# Mutating a nanobody against an Anopheles kinase

An arginine on a loop stood out in the site on this Anopheles kinase, where the starting nanobody (VHH) met it with both CDR1 and CDR3. The site also included a glutamate-bearing loop and the helix after it. All structures and binding changes described here were computed from predicted interfaces, and none was measured.

Target sequence: AGLEWPCIMDVKIGRRTWDPLATPEKRRAEEGKYKACRQRYGLCIPGFQFYAVRKGGALVRHGKDYGKRLTEDNIRDAFLLYLNATEDGRLSRTLLERFLADLRIIRDWARKQTTFRLYSSSVLLVYDAAQLGQCDDSALQRNTSLNASNGQTVAAPLAVKARMIDFAHAFPVDASEAGTVDDNYLQGVESLVGLFEQFLAAEGNVD

Starting nanobody: QVQLQESGGGLVQPGGSLRLSCAASGTDIKYNMMGWYRQAPGKERELVASIGYLDITKYAESVEGRFTISRDNVKNTLYLQMNSLKPEDTAMYYCRDFYTDSWGQGTQVTVSS

Predicted structure:
């Protein structure tokens, strides 16, 4: 897409990332990575980038070394950084609502599906930080119309998406587990939705 | 090391009740999908009941309404309450931690008059 300031976060879902075909050596390697957050939240953050709106749009990238140092106590800071929180910790309500719409679809699917087990799959979060001030601006609310060459206007939607990716390690549910949901994946998605709901609640209720 | 230790099996008359326990160590079961399986002589091991992270339970049709899976996260112990037992419930019962893919040694349940 033609995003100006693409902010991208890879959220790997699952407490267990090694699939049924993993060698003991591979299993040990996977069990050792990102252990604190993986065990508490069923997810980890291998990396992300964002454009810091309060530093003139400077690109900031955090890789696996940053993700490996995250704990159950500070993983929220990674999301605040990624989401361009203000100095006093405030977030765009519209951004949170748009992410939650996609994340809840993924969660609702995960609550019902009993066909596959997903290992090492991710939810990819993407937004355009250049649009961030526009979505919280009173002028944006009044300016739901954008000028077209013929005088007709079209509202420009905020570019925010959460997508499931990385299905190379999807396996059919074994007959001995028939009828059960992918609890490993579901736990991580529920944690992710819960974190964003907590962020939204902290921004106050628009009702 | 993950260890699962079943107890509570025994001999019981039809219509009776038993409560199986599975004490876990080396893992925190409140975050894991856990399950009870059983294996009767000459048959394959079958899932009897499971309980997930959000306490979502699943039961085999043959035991639904009679068996209840639960856990005590403080004691780190999984339970299977078995009521209205029938001779066809006779089997070795096994505890499984789906996250670690660990099994206990099993506890025998025998239902006979």

Residues are numbered sequentially along each chain, without an antibody scheme. Every mutation was made in the binder.

## Trial 1: Y31R

Y31R replaced a CDR1 tyrosine whose backbone hydrogen-bonded to target Arg15. Predicted affinity improved, and the variant became the current lead.

Arg31 kept that bond, added one from its backbone to target Gln187, and bonded to the backbone of target Gln39. It also lay against Arg15, while binder Tyr53 gained contact with target Glu190. These additions apparently outweighed the cost of bringing like charges together.

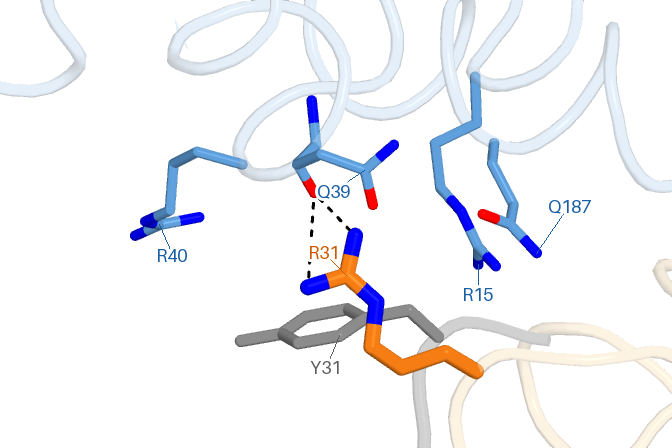
Y31R with target Arg15, Gln39, Arg40 and Gln187 in blue, the old side chain in gray and the new one in orange. Here and below, any dashes link polar atoms that lie close in one sampled model; some don't hold up in repeat predictions, and the text doesn't count them.

## Trial 2: F98M

In CDR3, Phe98 rested against target Glu177. With F98M, the binder was predicted to hold the target more tightly, and the mutation joined Y31R in the current lead.

Met98 touched the same glutamate, so the contacts did not explain the gain. A flexible side chain may have fitted the loop more easily than a rigid ring.

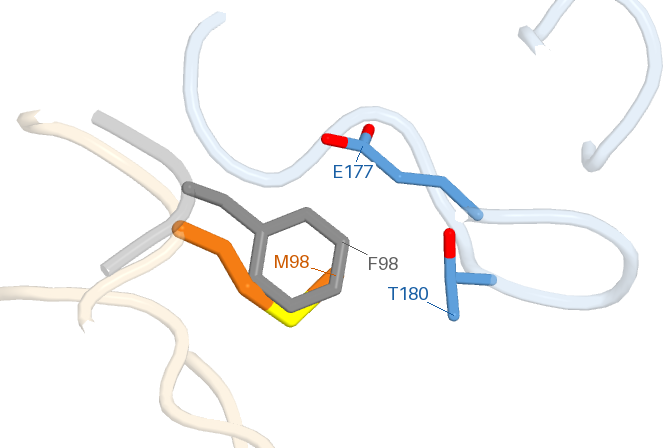
F98M beside target Glu177 and Thr180.

## Trial 3: G52H

G52H put histidine in place of a CDR2 glycine that only grazed target Asp183. The variant's modelled grip was far looser than before, and the current lead kept glycine.

No reliable bound arrangement emerged. Glycine has no side chain, so there may have been no room for an imidazole ring.

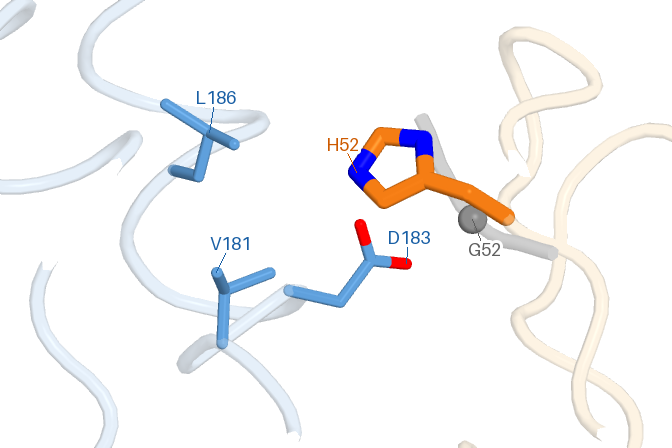
G52H near target Val181, Asp183 and Leu186.

## Trial 4: Y99K

Tyr99 in CDR3 lay against target Arg15. Given Y99K, the model expected greatly diminished binding, and the mutation was dropped.

The variant could not be placed on the target with confidence. Aromatic rings pair well with arginine's flat, charged end, and lysine probably exchanged that attraction for repulsion.

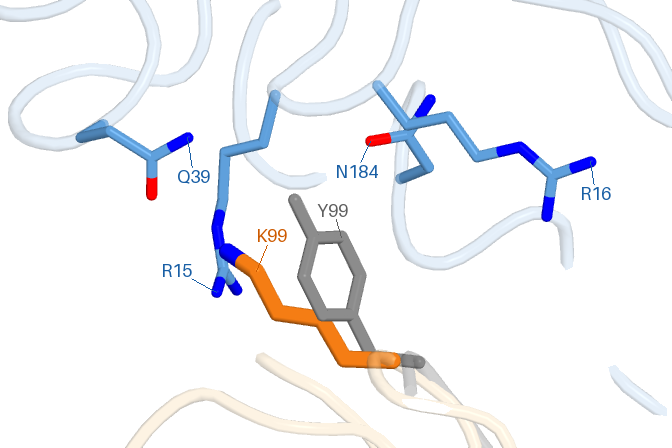
Y99K laid onto the earlier design's pose, with target Arg15, Arg16, Gln39 and Asn184.

## Trial 5: R31D

R31D reversed the charge of the CDR1 arginine that engaged target Arg15, Gln39 and Gln187. The prediction was that it weakened binding greatly, so Arg31 stayed.

Asp31 retained only the backbone bond to Arg15. An acid might seem a natural partner for that target arginine, but no salt bridge formed. Aspartate's side chain is short and cannot donate a hydrogen bond to the Gln39 backbone, which likely mattered more than matching charges.

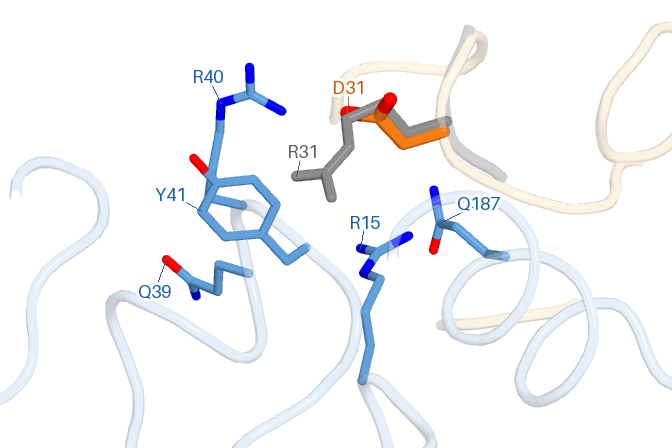
R31D among target Arg15, Gln39, Arg40, Tyr41 and Gln187.

## Trial 6: R31Y

R31Y restored the starting tyrosine in place of the same arginine, with its links to target Arg15, Gln39 and Gln187. The computed interaction was severely undermined, and the current lead was unchanged.

Tyr31 made the backbone bonds to Arg15 and Gln187, but neither leaned on Arg15 nor bonded to Gln39. Binder Tyr53 also lost touch with target Leu186. This suggested that arginine's advantage lay in its side-chain contacts more than in the Gln187 bond.

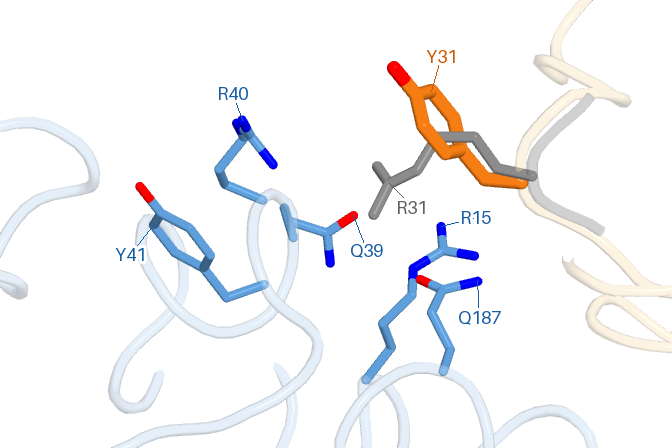
R31Y with target Arg15, Gln39, Arg40, Tyr41 and Gln187.

## Trial 7: M33L

M33L changed a CDR1 methionine that lay across target Thr180 and Asp183. Predicted affinity was compromised, and Met33 was retained.

Leu33 touched Asp183 but no longer Thr180, while binder Arg96 gained a hydrogen bond to target Ser176. Leucine is also hydrophobic, but its shorter, branched shape probably could not span the same surface.

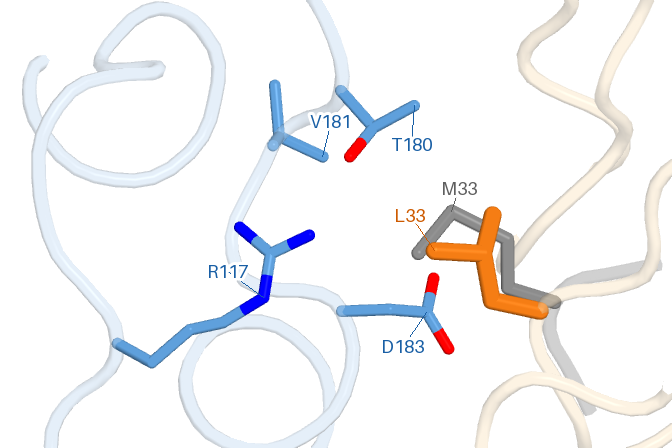
M33L near target Arg117, Thr180, Val181 and Asp183.

## Trial 8: Y53T

Tyr53 in CDR2 bonded through its backbone to target Asp183 and covered Leu186, Gln187 and Glu190 on the target helix. With Y53T, the binder appeared in the model to bind about as tightly. The current lead kept tyrosine.

Thr53 preserved the backbone bond and traded the ring's contacts for packing and a side-chain hydrogen bond with Asp183. Binder Leu54 picked up target Leu186. Binder Arg31 gained a hydrogen bond to target Gln39, but lost its packing with Arg15 and its backbone bond to Gln187. The gains and losses seemed to cancel.

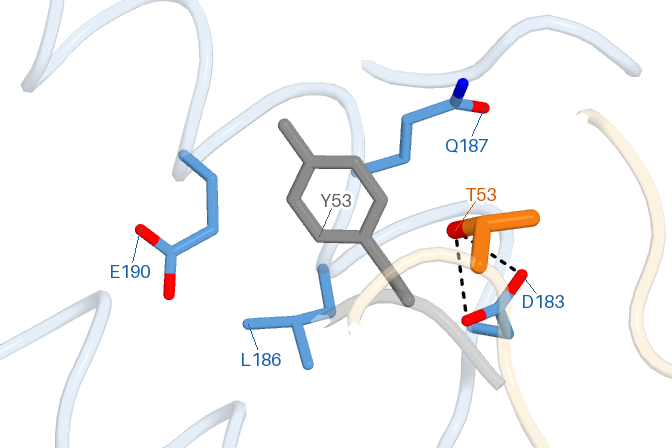
Y53T alongside target Asp183, Leu186, Gln187 and Glu190.

## Trial 9: I56F

I56F enlarged a CDR2 isoleucine that just brushed target Leu186. The variant's predicted grip was looser than before, and it was set aside.

Phe56 pressed against target Arg111 and Leu186, while binder Tyr53 lost its own contact with Leu186. The new ring may have competed with its neighbour for that surface, though the contacts alone did not settle the cause.

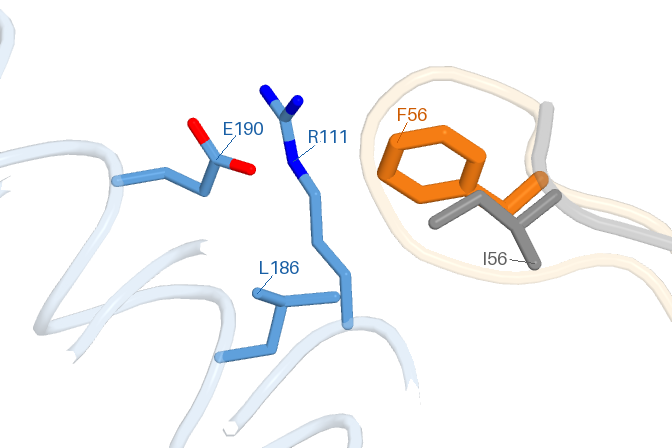
I56F with target Arg111, Leu186 and Glu190.

## Trial 10: R96E

Arg96 in CDR3 formed a salt bridge with target Glu177. Given R96E, binding was expected to be sharply diminished, and the current lead retained arginine.

The model found no trustworthy placement for the variant. Turning an ion pair into neighbouring negative charges was the likely cause.

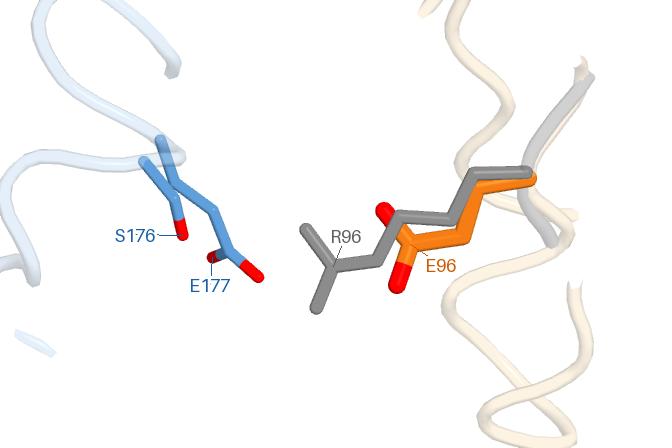
R96E laid onto the earlier design's pose, with target Ser176 and Glu177.

## Trial 11: M33N

M33N substituted a polar amide for the CDR1 methionine spanning target Thr180 and Asp183. The model's estimate was that it weakened binding greatly, so it was not carried forward.

Like leucine, Asn33 kept Asp183 and lost Thr180. The backbone bond from binder Arg31 to target Gln187 also disappeared. The larger drop than with leucine suggested that nonpolar character mattered here as well as reach.

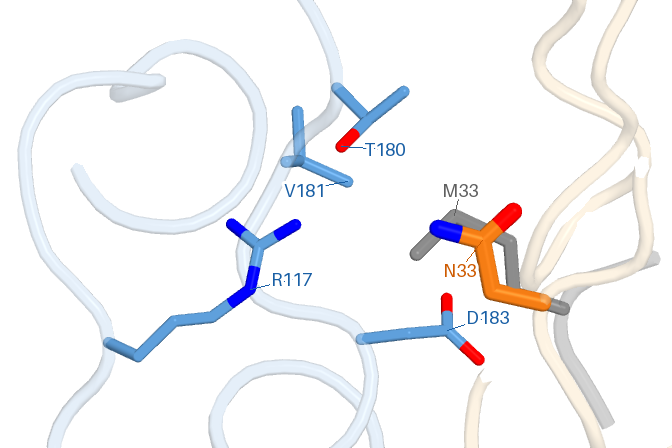
M33N beside target Arg117, Thr180, Val181 and Asp183.

## Trial 12: Y99Q

Y99Q exchanged the CDR3 ring resting on target Arg15 for a neutral amide. The modelled interaction was heavily undermined, and Tyr99 remained.

The bound structure was too uncertain to interpret. Because glutamine is uncharged, repulsion now looked like an incomplete explanation for the lysine result. Both mutations had removed the ring.

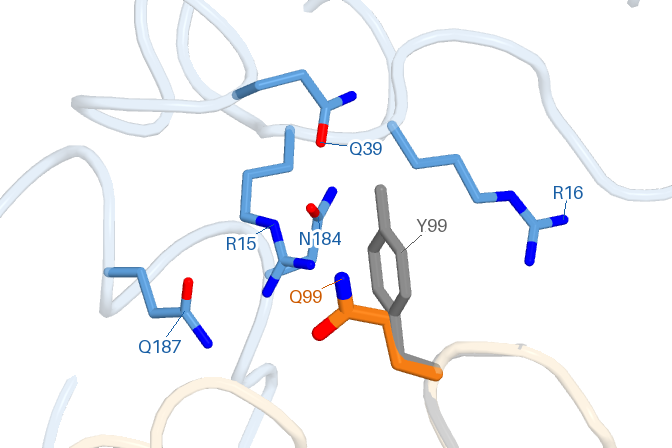
Y99Q overlaid on the earlier design's pose, with target Arg15, Arg16, Gln39, Asn184 and Gln187.

## Trial 13: M98K

M98K introduced a positive charge where the CDR3 methionine touched target Glu177. Predicted affinity was badly compromised, and the current lead kept Met98.

There was no dependable complex from which to read contacts. Since phenylalanine and methionine both fared better, the position probably called for nonpolar packing. With binder Arg96 already pairing with Glu177, lysine may have paid for shedding water and gained little.

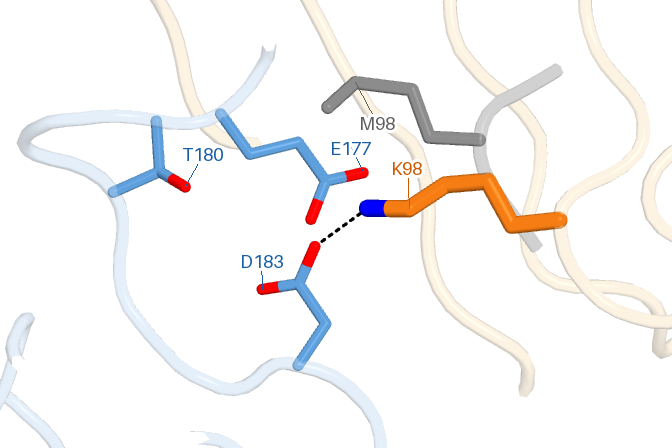
M98K near target Glu177, Thr180 and Asp183.

## Trial 14: Y99N

Y99N placed a short amide where the CDR3 tyrosine met target Arg15. With this mutation, the binder was predicted to bind far less tightly, and the current lead stood.

The variant's position on the target was unresolved. As with glutamine, a polar amide seemed a poor substitute for the ring's broad face.

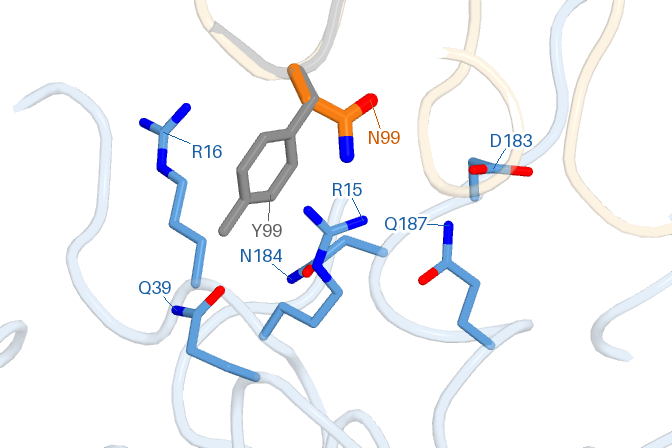
Y99N overlaid on the earlier design's pose, with target residues including Arg15, Arg16 and Asn184.

## Trial 15: Y99L

Y99L swapped the same tyrosine against target Arg15 for an aliphatic side chain. The variant's computed grip was looser, so tyrosine stayed.

Leu99 lost Arg15, but touched target Asn184 and bonded through its backbone to target Arg16. The decline was smaller than with lysine, glutamine or asparagine, which suggested that hydrophobic bulk supplied part of what the ring offered.

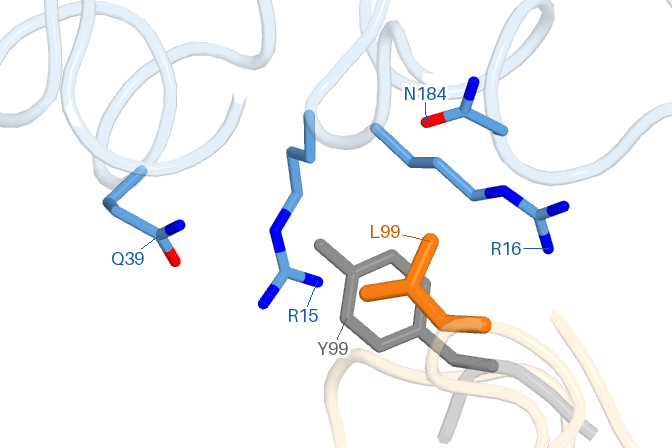
Y99L among target Arg15, Arg16, Gln39 and Asn184.

## Trial 16: K58Y

Lys58 in CDR2 leaned on target Gly179. Due to K58Y, the predicted interaction was reinforced, and the variant became the current lead.

Tyr58 covered target Thr180 as well as Gly179. Glycine leaves the backbone exposed, and a flat ring probably settled on this loop better than a mobile, charged chain.

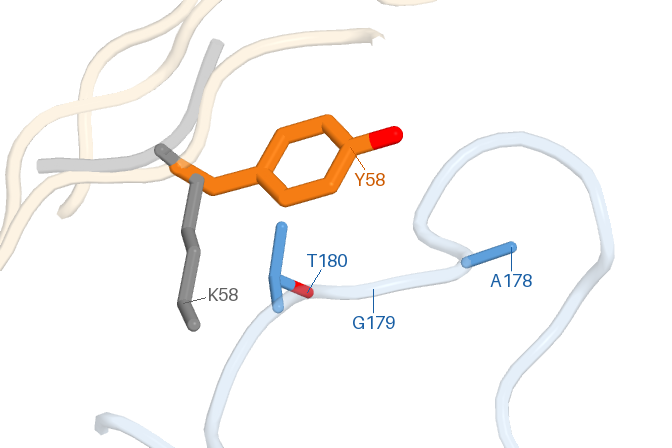
K58Y beside target Ala178, Gly179 and Thr180.

## The resulting design

The best design overall carried Y31R, F98M and K58Y. It was predicted to bind far better than the starting nanobody, and its interface was modelled with confidence.

Final nanobody: QVQLQESGGGLVQPGGSLRLSCAASGTDIKRNMMGWYRQAPGKERELVASIGYLDITYYAESVEGRFTISRDNVKNTLYLQMNSLKPEDTAMYYCRDMYTDSWGQGTQVTVSS

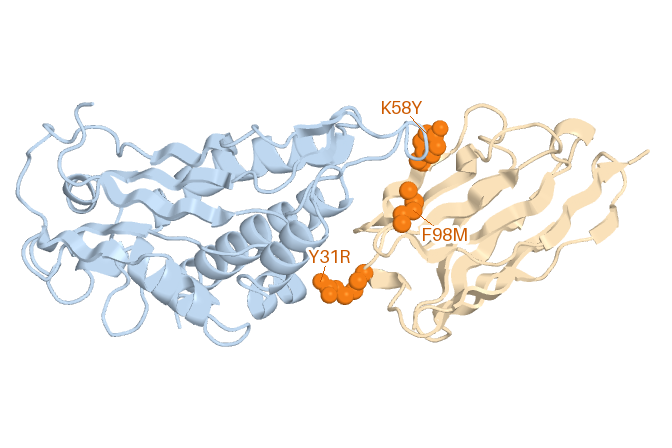
The whole final complex, with the target pale blue, the binder pale orange and the side chains that differ from the start as orange spheres.

## What this target wanted from a binder

Around target Arg15, the predictions favored an arginine at binder position 31, able to reach the target's Gln39 backbone, and an aromatic ring at position 99, where tyrosine outperformed every replacement tried.

Along the target loop from Glu177 to Thr180, they favored binder Arg96 for its salt bridge, flexible nonpolar methionines at 33 and 98, and tyrosine at 58. Facing the target helix, binder position 53 accepted tyrosine or threonine, both of which kept the backbone bond to target Asp183.

The predictions argued against acids at binder positions 31 and 96, rings at 52 and 56, shorter side chains at 33, lysine at 98, and lysine or amides at 99. Offering an opposite charge to a nearby target residue was not enough: at both 31 and 98, reach and packing appeared to count for more.